A tyrosine lay between two valines on a strand of the target, an SDR family NAD(P)-dependent oxidoreductase from Halobacillus. The binder was a 68-residue miniprotein, initially without a reliable docked position. No design was made or tested, so all structures and outcomes here are predictions.

Target sequence: MRRDTIAVVTEASEGLGRVAALQLAAEGASLAVTGYSEDIFLLKEVLEQKGAARVLAFQADVTEENDMEHVVQAACNAFGGVDVLVTHTHFEDSGPLESVTVEEWQRTYERNVQGIFLPVKAVFPVMKKQSSGKIVGALQHPAGQTSVLNSSGMAAVESFMQAFAEEAGPCGVQPVMVYVPVDESQRPNSDAITEAWTRTFTTVLEDSSPVTVQHIQTGG

Starting binder: MTLRERLADLPDFDADFEQNVGGETVVRLFPLNPDGSTRLVAIRIFPPSYTDDDIEDFIRRFAARVRR

The two are predicted to dock like this:
Amino acid sequence: MRRDTIAVVTEASEGLGRVAALQLAAEGASLAVTGYSEDIFLLKEVLEQKGAARVLAFQADVTEENDMEHVVQAACNAFGGVDVLVTHTHFEDSGPLESVTVEEWQRTYERNVQGIFLPVKAVFPVMKKQSSGKIVGALQHPAGQTSVLNSSGMAAVESFMQAFAEEAGPCGVQPVMVYVPVDESQRPNSDAITEAWTRTFTTVLEDSSPVTVQHIQTGG
Amino acid sequence: MTLRERLADLPDFDADFEQNVGGETVVRLFPLNPDGSTRLVAIRIFPPSYTDDDIEDFIRRFAARVRR
Repeated sequence: MRRDTIAVVTEASEGLGRVAALQLAAEGASLAVTGYSEDIFLLKEVLEQKGAARVLAFQADVTEENDMEHVVQAACNAFGGVDVLVTHTHFEDSGPLESVTVEEWQRTYERNVQGIFLPVKAVFPVMKKQSSGKIVGALQHPAGQTSVLNSSGMAAVESFMQAFAEEAGPCGVQPVMVYVPVDESQRPNSDAITEAWTRTFTTVLEDSSPVTVQHIQTGG
Repeated sequence: MTLRERLADLPDFDADFEQNVGGETVVRLFPLNPDGSTRLVAIRIFPPSYTDDDIEDFIRRFAARVRR
């Protein structure tokens, strides 16, 4: 008898995390989802109705180490482990160097760099003991304009994931970077981009399968 | 020239390209270690509106960022 996929999805109240959580729920996963605000508790009921086997919702801050440790431990206690961690960046528009305040810089690095690092740090010991796991880092980068803040933050996440992969691979843990454009056509909310993210995420979840032509229907 | 042929000058890098029935190009990216192994997969699906030039540009930018 096969058990449900066990997933931790950070920042799941909206955006890429919400799409990932909904997809996992439709596949019958057991989910631990985090969001910064109380809105995360509304998502629990949505995910249960969508088909999730079990759902834990946490009002938690990805930049707080104790919060991430608690979420992962709770998932282990309730579900028996963690098969997939889904994390993502959420870079916002940023201007030229002169317009970037120290506060904006610090907040961006905390949310996007530390906010990926801490969930990964929390989950890795669990996945290492299992000798299995996937860690998805969905990198959402505004298209069309380079900013010093977002470009440097994106590079930091990429470097972190690459270096971590050297540690993770021998342990049976697979980190995957997934590039999700925010404004490929200068229209950030196009249905085609949302469908592409959904298909990409489904492909990442498939074990050992190459990205295949399974006749994925276009959103046309 | 195919995308694979265009990118043959990228040492330390391998890529897999598939086009699905919807015309989307699915790209999987594998930075190579000196022994030919890889430890990280990056995946991006490009809608049919993207040209081979657009995809090559993405891959070259990815390779430049990751190679260090």

Proline 47 to leucine, with phenylalanine 58 to glutamate, was expected to improve binding. The binder now docked, its loop residue Leu47 resting on target Pro181. Glu58, on the second helix, had no consistent partner, though removing an exposed aromatic ring may have helped. Both edits were kept.

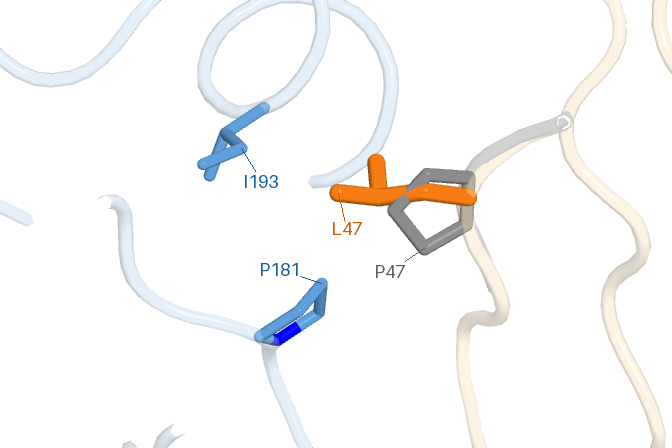
Proline 47 to leucine near target Pro181 and Ile193, with the old binder overlaid on the new pose (old side chain gray, new orange, target blue). Dashes in these pictures mark polar contacts in a single prediction; only those that persist from model to model count as bonds in the text.

In silico, leucine 40 to lysine with leucine 47 to phenylalanine sharply lowered affinity relative to the best design so far. Binder Leu40, on the third strand, had nestled against target Gln162, Pro175 and Met177, and Leu47 against Pro181. The mutant no longer docked reliably and was dropped. A charge in a largely nonpolar patch, or extra bulk in the loop, could have been responsible.

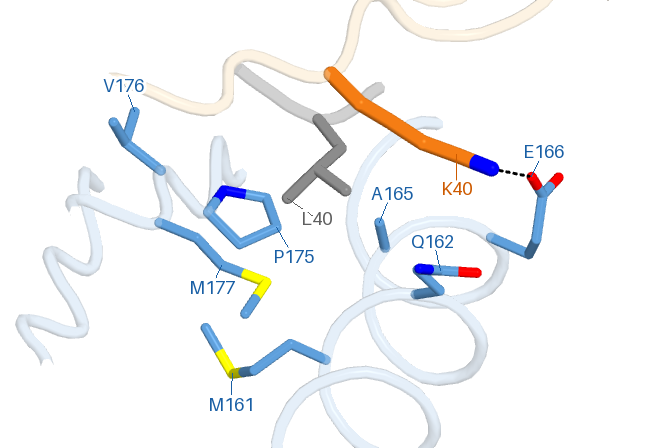
Leucine 40 to lysine among target Met161, Gln162, Pro175 and Met177.

With arginine 28 to histidine, predicted affinity roughly matched the best design so far. The shorter second-strand side chain lost touch with target Thr203, the pose shifted, and binder Asn20 left target Arg199. These contacts apparently mattered little here. Arg28 stayed.

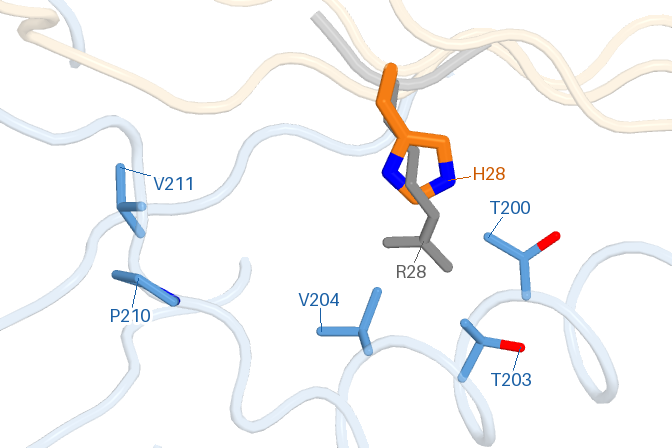
Arginine 28 to histidine near target Thr200, Thr203 and Val204.

Phenylalanine 17 to leucine, with glycine 22 to tyrosine, was expected to weaken binding. Position 17, on the first strand, had no steady contact either way. In the loop, Tyr22 leaned on target Arg199, which glycine had only grazed, but the binder shifted, taking its Asn20 off Arg199 and its Glu24 off target Ala196. Neither edit was kept.

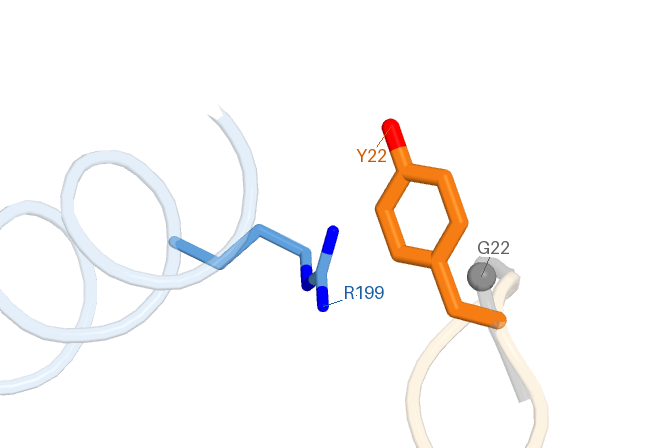
Glycine 22 to tyrosine beside target Arg199.

Modelled affinity improved with alanine 15 to serine and arginine 44 to phenylalanine. Position 15 remained without a partner. On the third strand, Phe44 lay against target Tyr179 as arginine had, perhaps suiting that ring better. The pose shifted: binder Val26 met target Thr200, Arg28 hydrogen-bonded to Thr203, and Ile45 moved from Pro181 to Trp197. Binder Asn20 left target Arg199, and Val41 lost its backbone bond to Pro175. Both edits went forward.

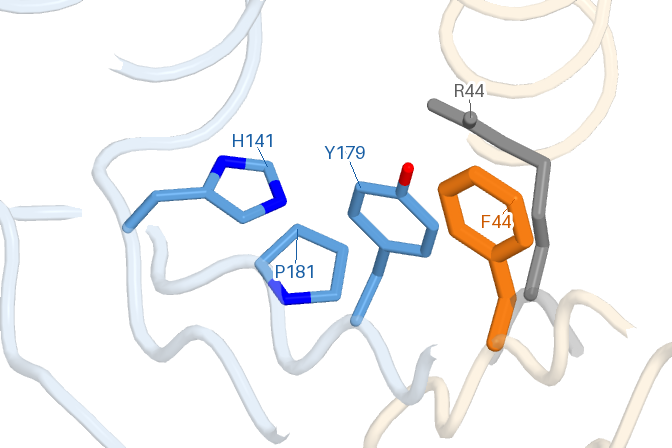
Arginine 44 to phenylalanine near target His141, Tyr179 and Pro181.

The next mutant combined aspartate 14 to glycine, isoleucine 43 to methionine and phenylalanine 46 to valine; predicted affinity decreased. Among these strand residues, Gly14 just brushed target Gln214, Met43 preserved isoleucine's packing and backbone bonds, and the smaller Val46 lost target Pro181. Binder Ile45 and Leu47 reached that proline and Val41 regained target Pro175, but binder Arg28, Tyr50 and Glu58 lost hydrogen bonds to the target, possibly outweighing the gains. The edits were discarded.

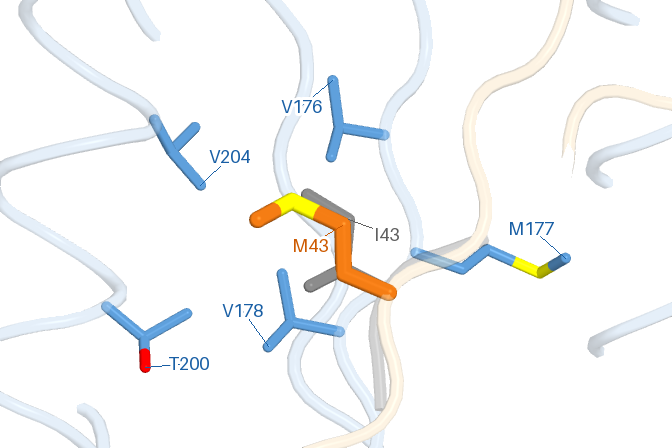
Isoleucine 43 to methionine among target Val176, Val178 and Val204.

Valine 41 to proline, alone, was expected to improve binding. This third-strand position gave up packing against target Val176 and Ser208 but kept its backbone hydrogen bond with Met177, which proline can accept through its carbonyl. Binder Ala42 gained target Tyr179, and Phe44 gained Pro181. Proline's rigidity may have settled the strand favorably, and it was retained.

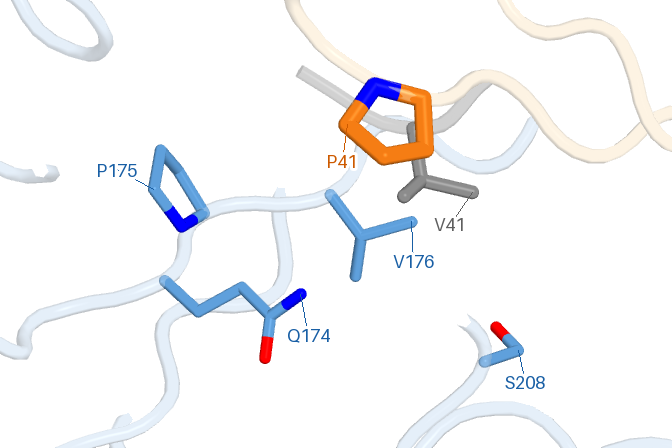
Valine 41 to proline near target Pro175, Val176 and Ser208.

In silico, affinity rose with threonine 38 to valine, arginine 39 to tyrosine and tyrosine 50 to phenylalanine. Loop position 38 lost target Pro210, while strand position 39 exchanged a hydrogen bond to target Gln162 for packing. In another loop, Phe50 gave up tyrosine's hydrogen bonds to the target backbone but still covered Ala143, Pro181 and Asp183, and now lay against Val182. That patch may need the ring more than the hydroxyl. All three edits were kept.

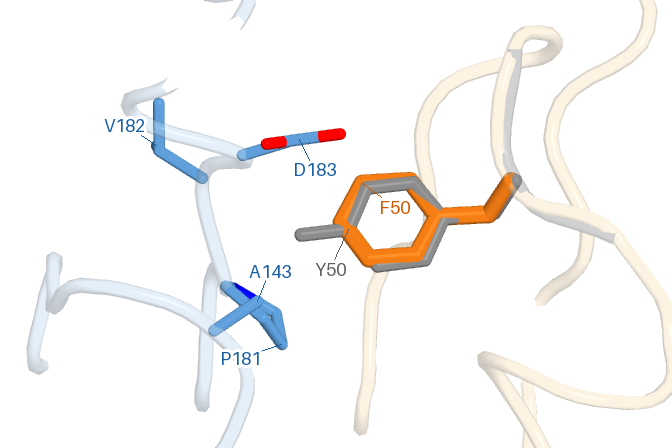
Tyrosine 50 to phenylalanine with target Ala143, Pro181, Val182 and Asp183.

With glutamate 24 to tryptophan and arginine 65 to histidine, predicted affinity fell far below the best design so far. Binder Glu24, on the second strand, had formed a salt bridge with target Arg199, and Arg65, on the second helix, with target Glu158. Trp24 still touched Arg199 and His65 hydrogen-bonded to Glu158, but both charge pairs were gone, a likely cause. The binder also shifted, its Asn20 and Arg61 losing contacts while its Leu47 reached target Gln186. The mutant was dropped.

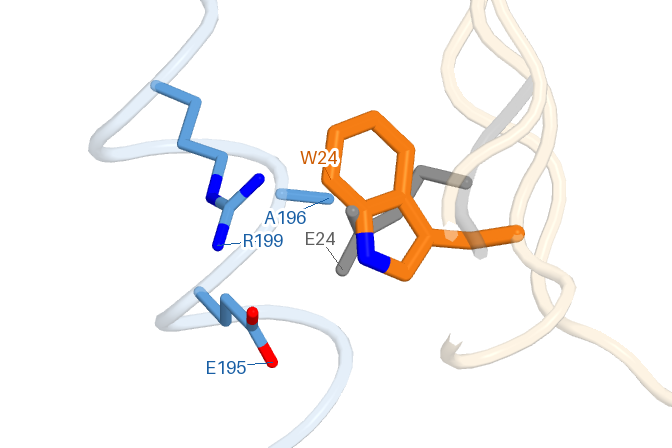
Glutamate 24 to tryptophan near target Glu195, Ala196 and Arg199.

Leucine 47 to valine, with glutamate 58 to leucine, was expected to weaken binding greatly. By now binder Leu47 rested on target Ile193, while Glu58 lay against Ala143 and Pro181 and hydrogen-bonded to the Gly144 backbone. Valine has less reach, and a leucine side chain cannot make that bond; either might explain why reliable docking vanished. Neither edit survived.

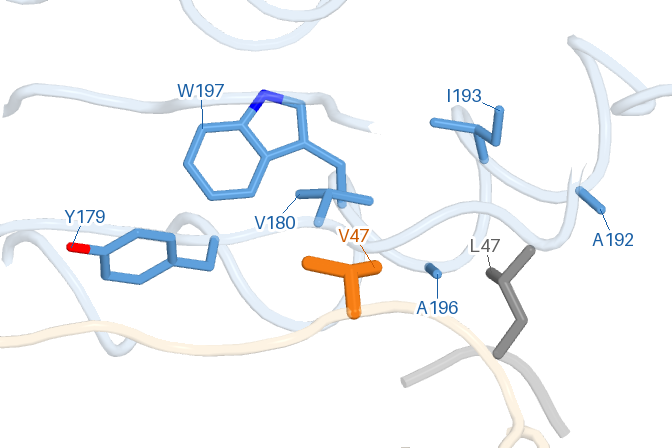
Leucine 47 to valine, overlaid on the earlier pose, near target Ala192, Ile193 and Trp197.

Computed affinity declined with asparagine 20 to glutamate, phenylalanine 46 to histidine and valine 66 to isoleucine. First-strand position 20 lost its hydrogen bond to target Thr200 and only skimmed Arg199. His46 still met target Pro181, and the helical Ile66 still met Gln162. However, binder Leu40 and Ile43 left target Val176 and Ala42 left Tyr179, suggesting a looser third strand. The edits were set aside.

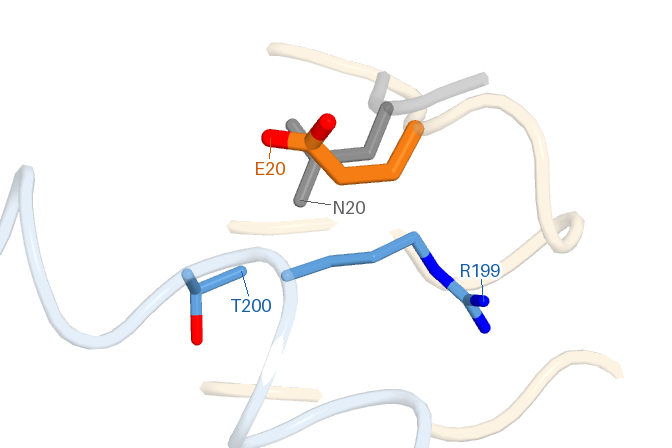
Asparagine 20 to glutamate beside target Arg199 and Thr200.

Another mutant carried asparagine 20 to glycine, arginine 28 to lysine and proline 41 to glutamate; predicted affinity was about level with the best design so far. Lys28 held target Thr203 and added a salt bridge to Glu206, while Glu41 added hydrogen bonds to target Gln174 and the Pro175 backbone. Against that, Gly20 lost target Thr200, binder Leu40 lost Met161 and Val176, and binder Tyr39 changed partners. Gains and losses may have cancelled, and nothing was carried forward.

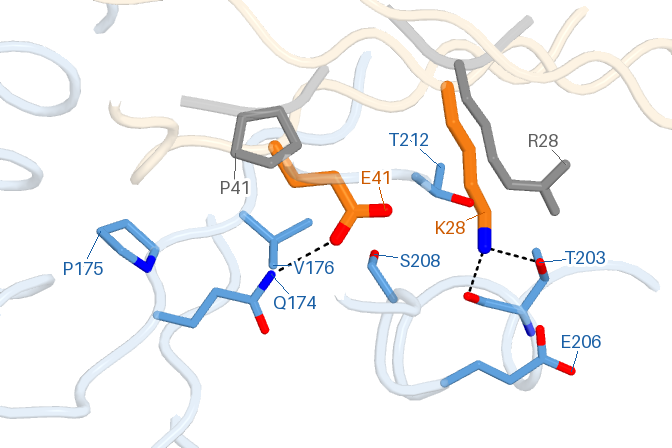
Proline 41 to glutamate and arginine 28 to lysine with target Gln174, Pro175, Thr203 and Glu206.

Leucine 40 to phenylalanine, with phenylalanine 62 to isoleucine, was expected to weaken binding. Phe40 kept leucine's target neighbors except Val176, and Ile62, on the second helix, still touched target Tyr179. Binder Phe44 lost target Pro181, and Val66 rearranged its contacts. These modest changes did not clearly explain the decline. Both edits were dropped.

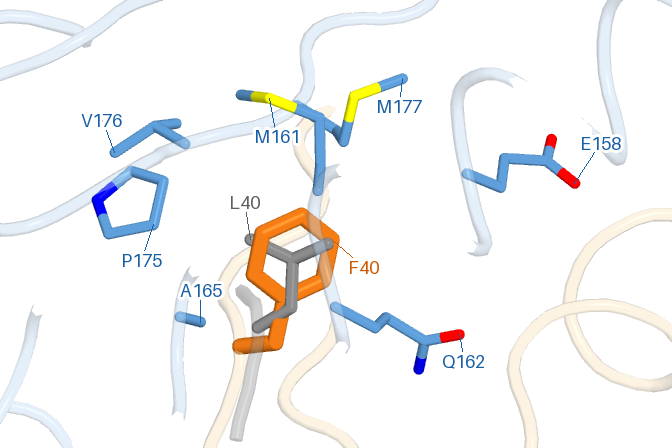
Leucine 40 to phenylalanine among target Met161, Ala165, Val176 and Met177.

In silico, phenylalanine 50 to tyrosine with arginine 68 to asparagine lowered affinity. Tyr50 hydrogen-bonded to the target's Pro181 backbone but no longer lay against Val182 or Asp183; binder Asn20 and Phe44 also lost contacts. Terminal position 68 had no steady partner either way, making the hydroxyl the likelier, though unproven, cause. The best design so far stood.

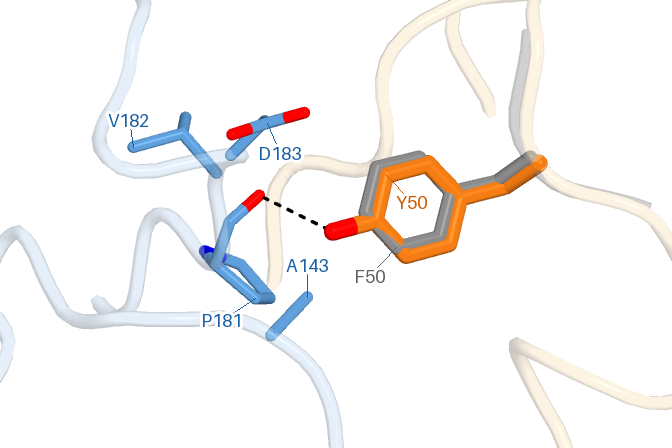
Phenylalanine 50 to tyrosine with target Ala143, Pro181, Val182 and Asp183.

With valine 21 to glutamate and proline 31 to leucine, predicted affinity increased. Loop residue Glu21, like valine, only grazed target Arg199, though their opposite charges may have helped. Second-strand Leu31 reached target Gln162, where proline had lacked a partner. Binder Tyr39 gained a hydrogen bond to that glutamine and Pro41 met target Val176, while binder Asn20, Leu40 and Ala42 gave up contacts. Both edits were kept.

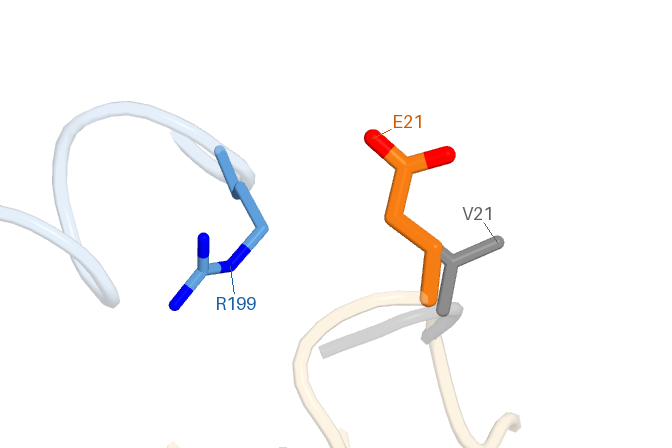
Valine 21 to glutamate beside target Arg199.

That mutant was the overall best, with a confidently modelled interface and far better predicted binding than the start.

Final binder: MTLRERLADLPDFDSDFEQNEGGETVVRLFLLNPDGSVYLPAIFIFLPSFTDDDIEDEIRRFAARVRR

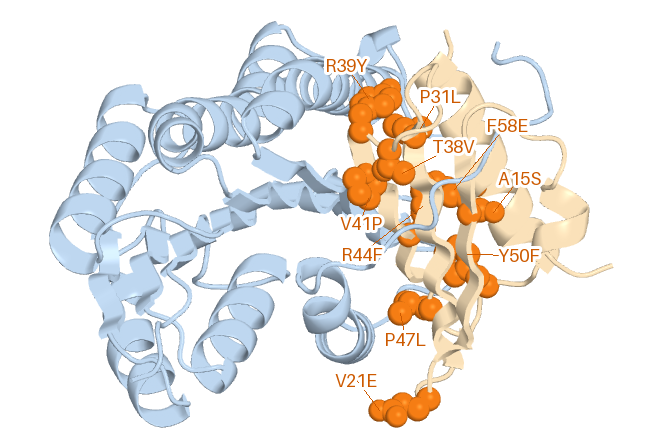
The final complex, with the target pale blue, the binder pale orange and side chains that differ from the start as orange spheres.

The predictions favored a binder whose third strand paired with the target's, with backbone bonds from positions 41, 43 and 45 to target Met177 and Tyr179. Nonpolar binder side chains lined that pairing: Leu40 by target Ala165 and Pro175, Ile43 by Val176 and Val204, Phe44 on Tyr179, Ile45 by Trp197 and Phe46 on Pro181. Proline at 41 was the only improvement isolated to one edit, although glutamate was tolerated there alongside other changes.

Around the strand, the models preferred binder Leu47 against target Ile193, Phe50 over Pro181 to Asp183, and Leu31 and Tyr39 against Gln162. They also favored matched polar partners: binder Glu24 with target Arg199, Arg65 with Glu158, Glu58 with the Gly144 backbone, and arginine or lysine at 28 with Thr203.

The largest predicted losses came in mutants that removed the salt bridges at 24 and 65, or replaced Leu47 while putting a charge at 40 or a nonpolar residue at 58. Phenylalanine at 40, smaller residues at 46 and tyrosine at 50 also accompanied weaker predicted binding. These looked worth avoiding, though none was tried alone.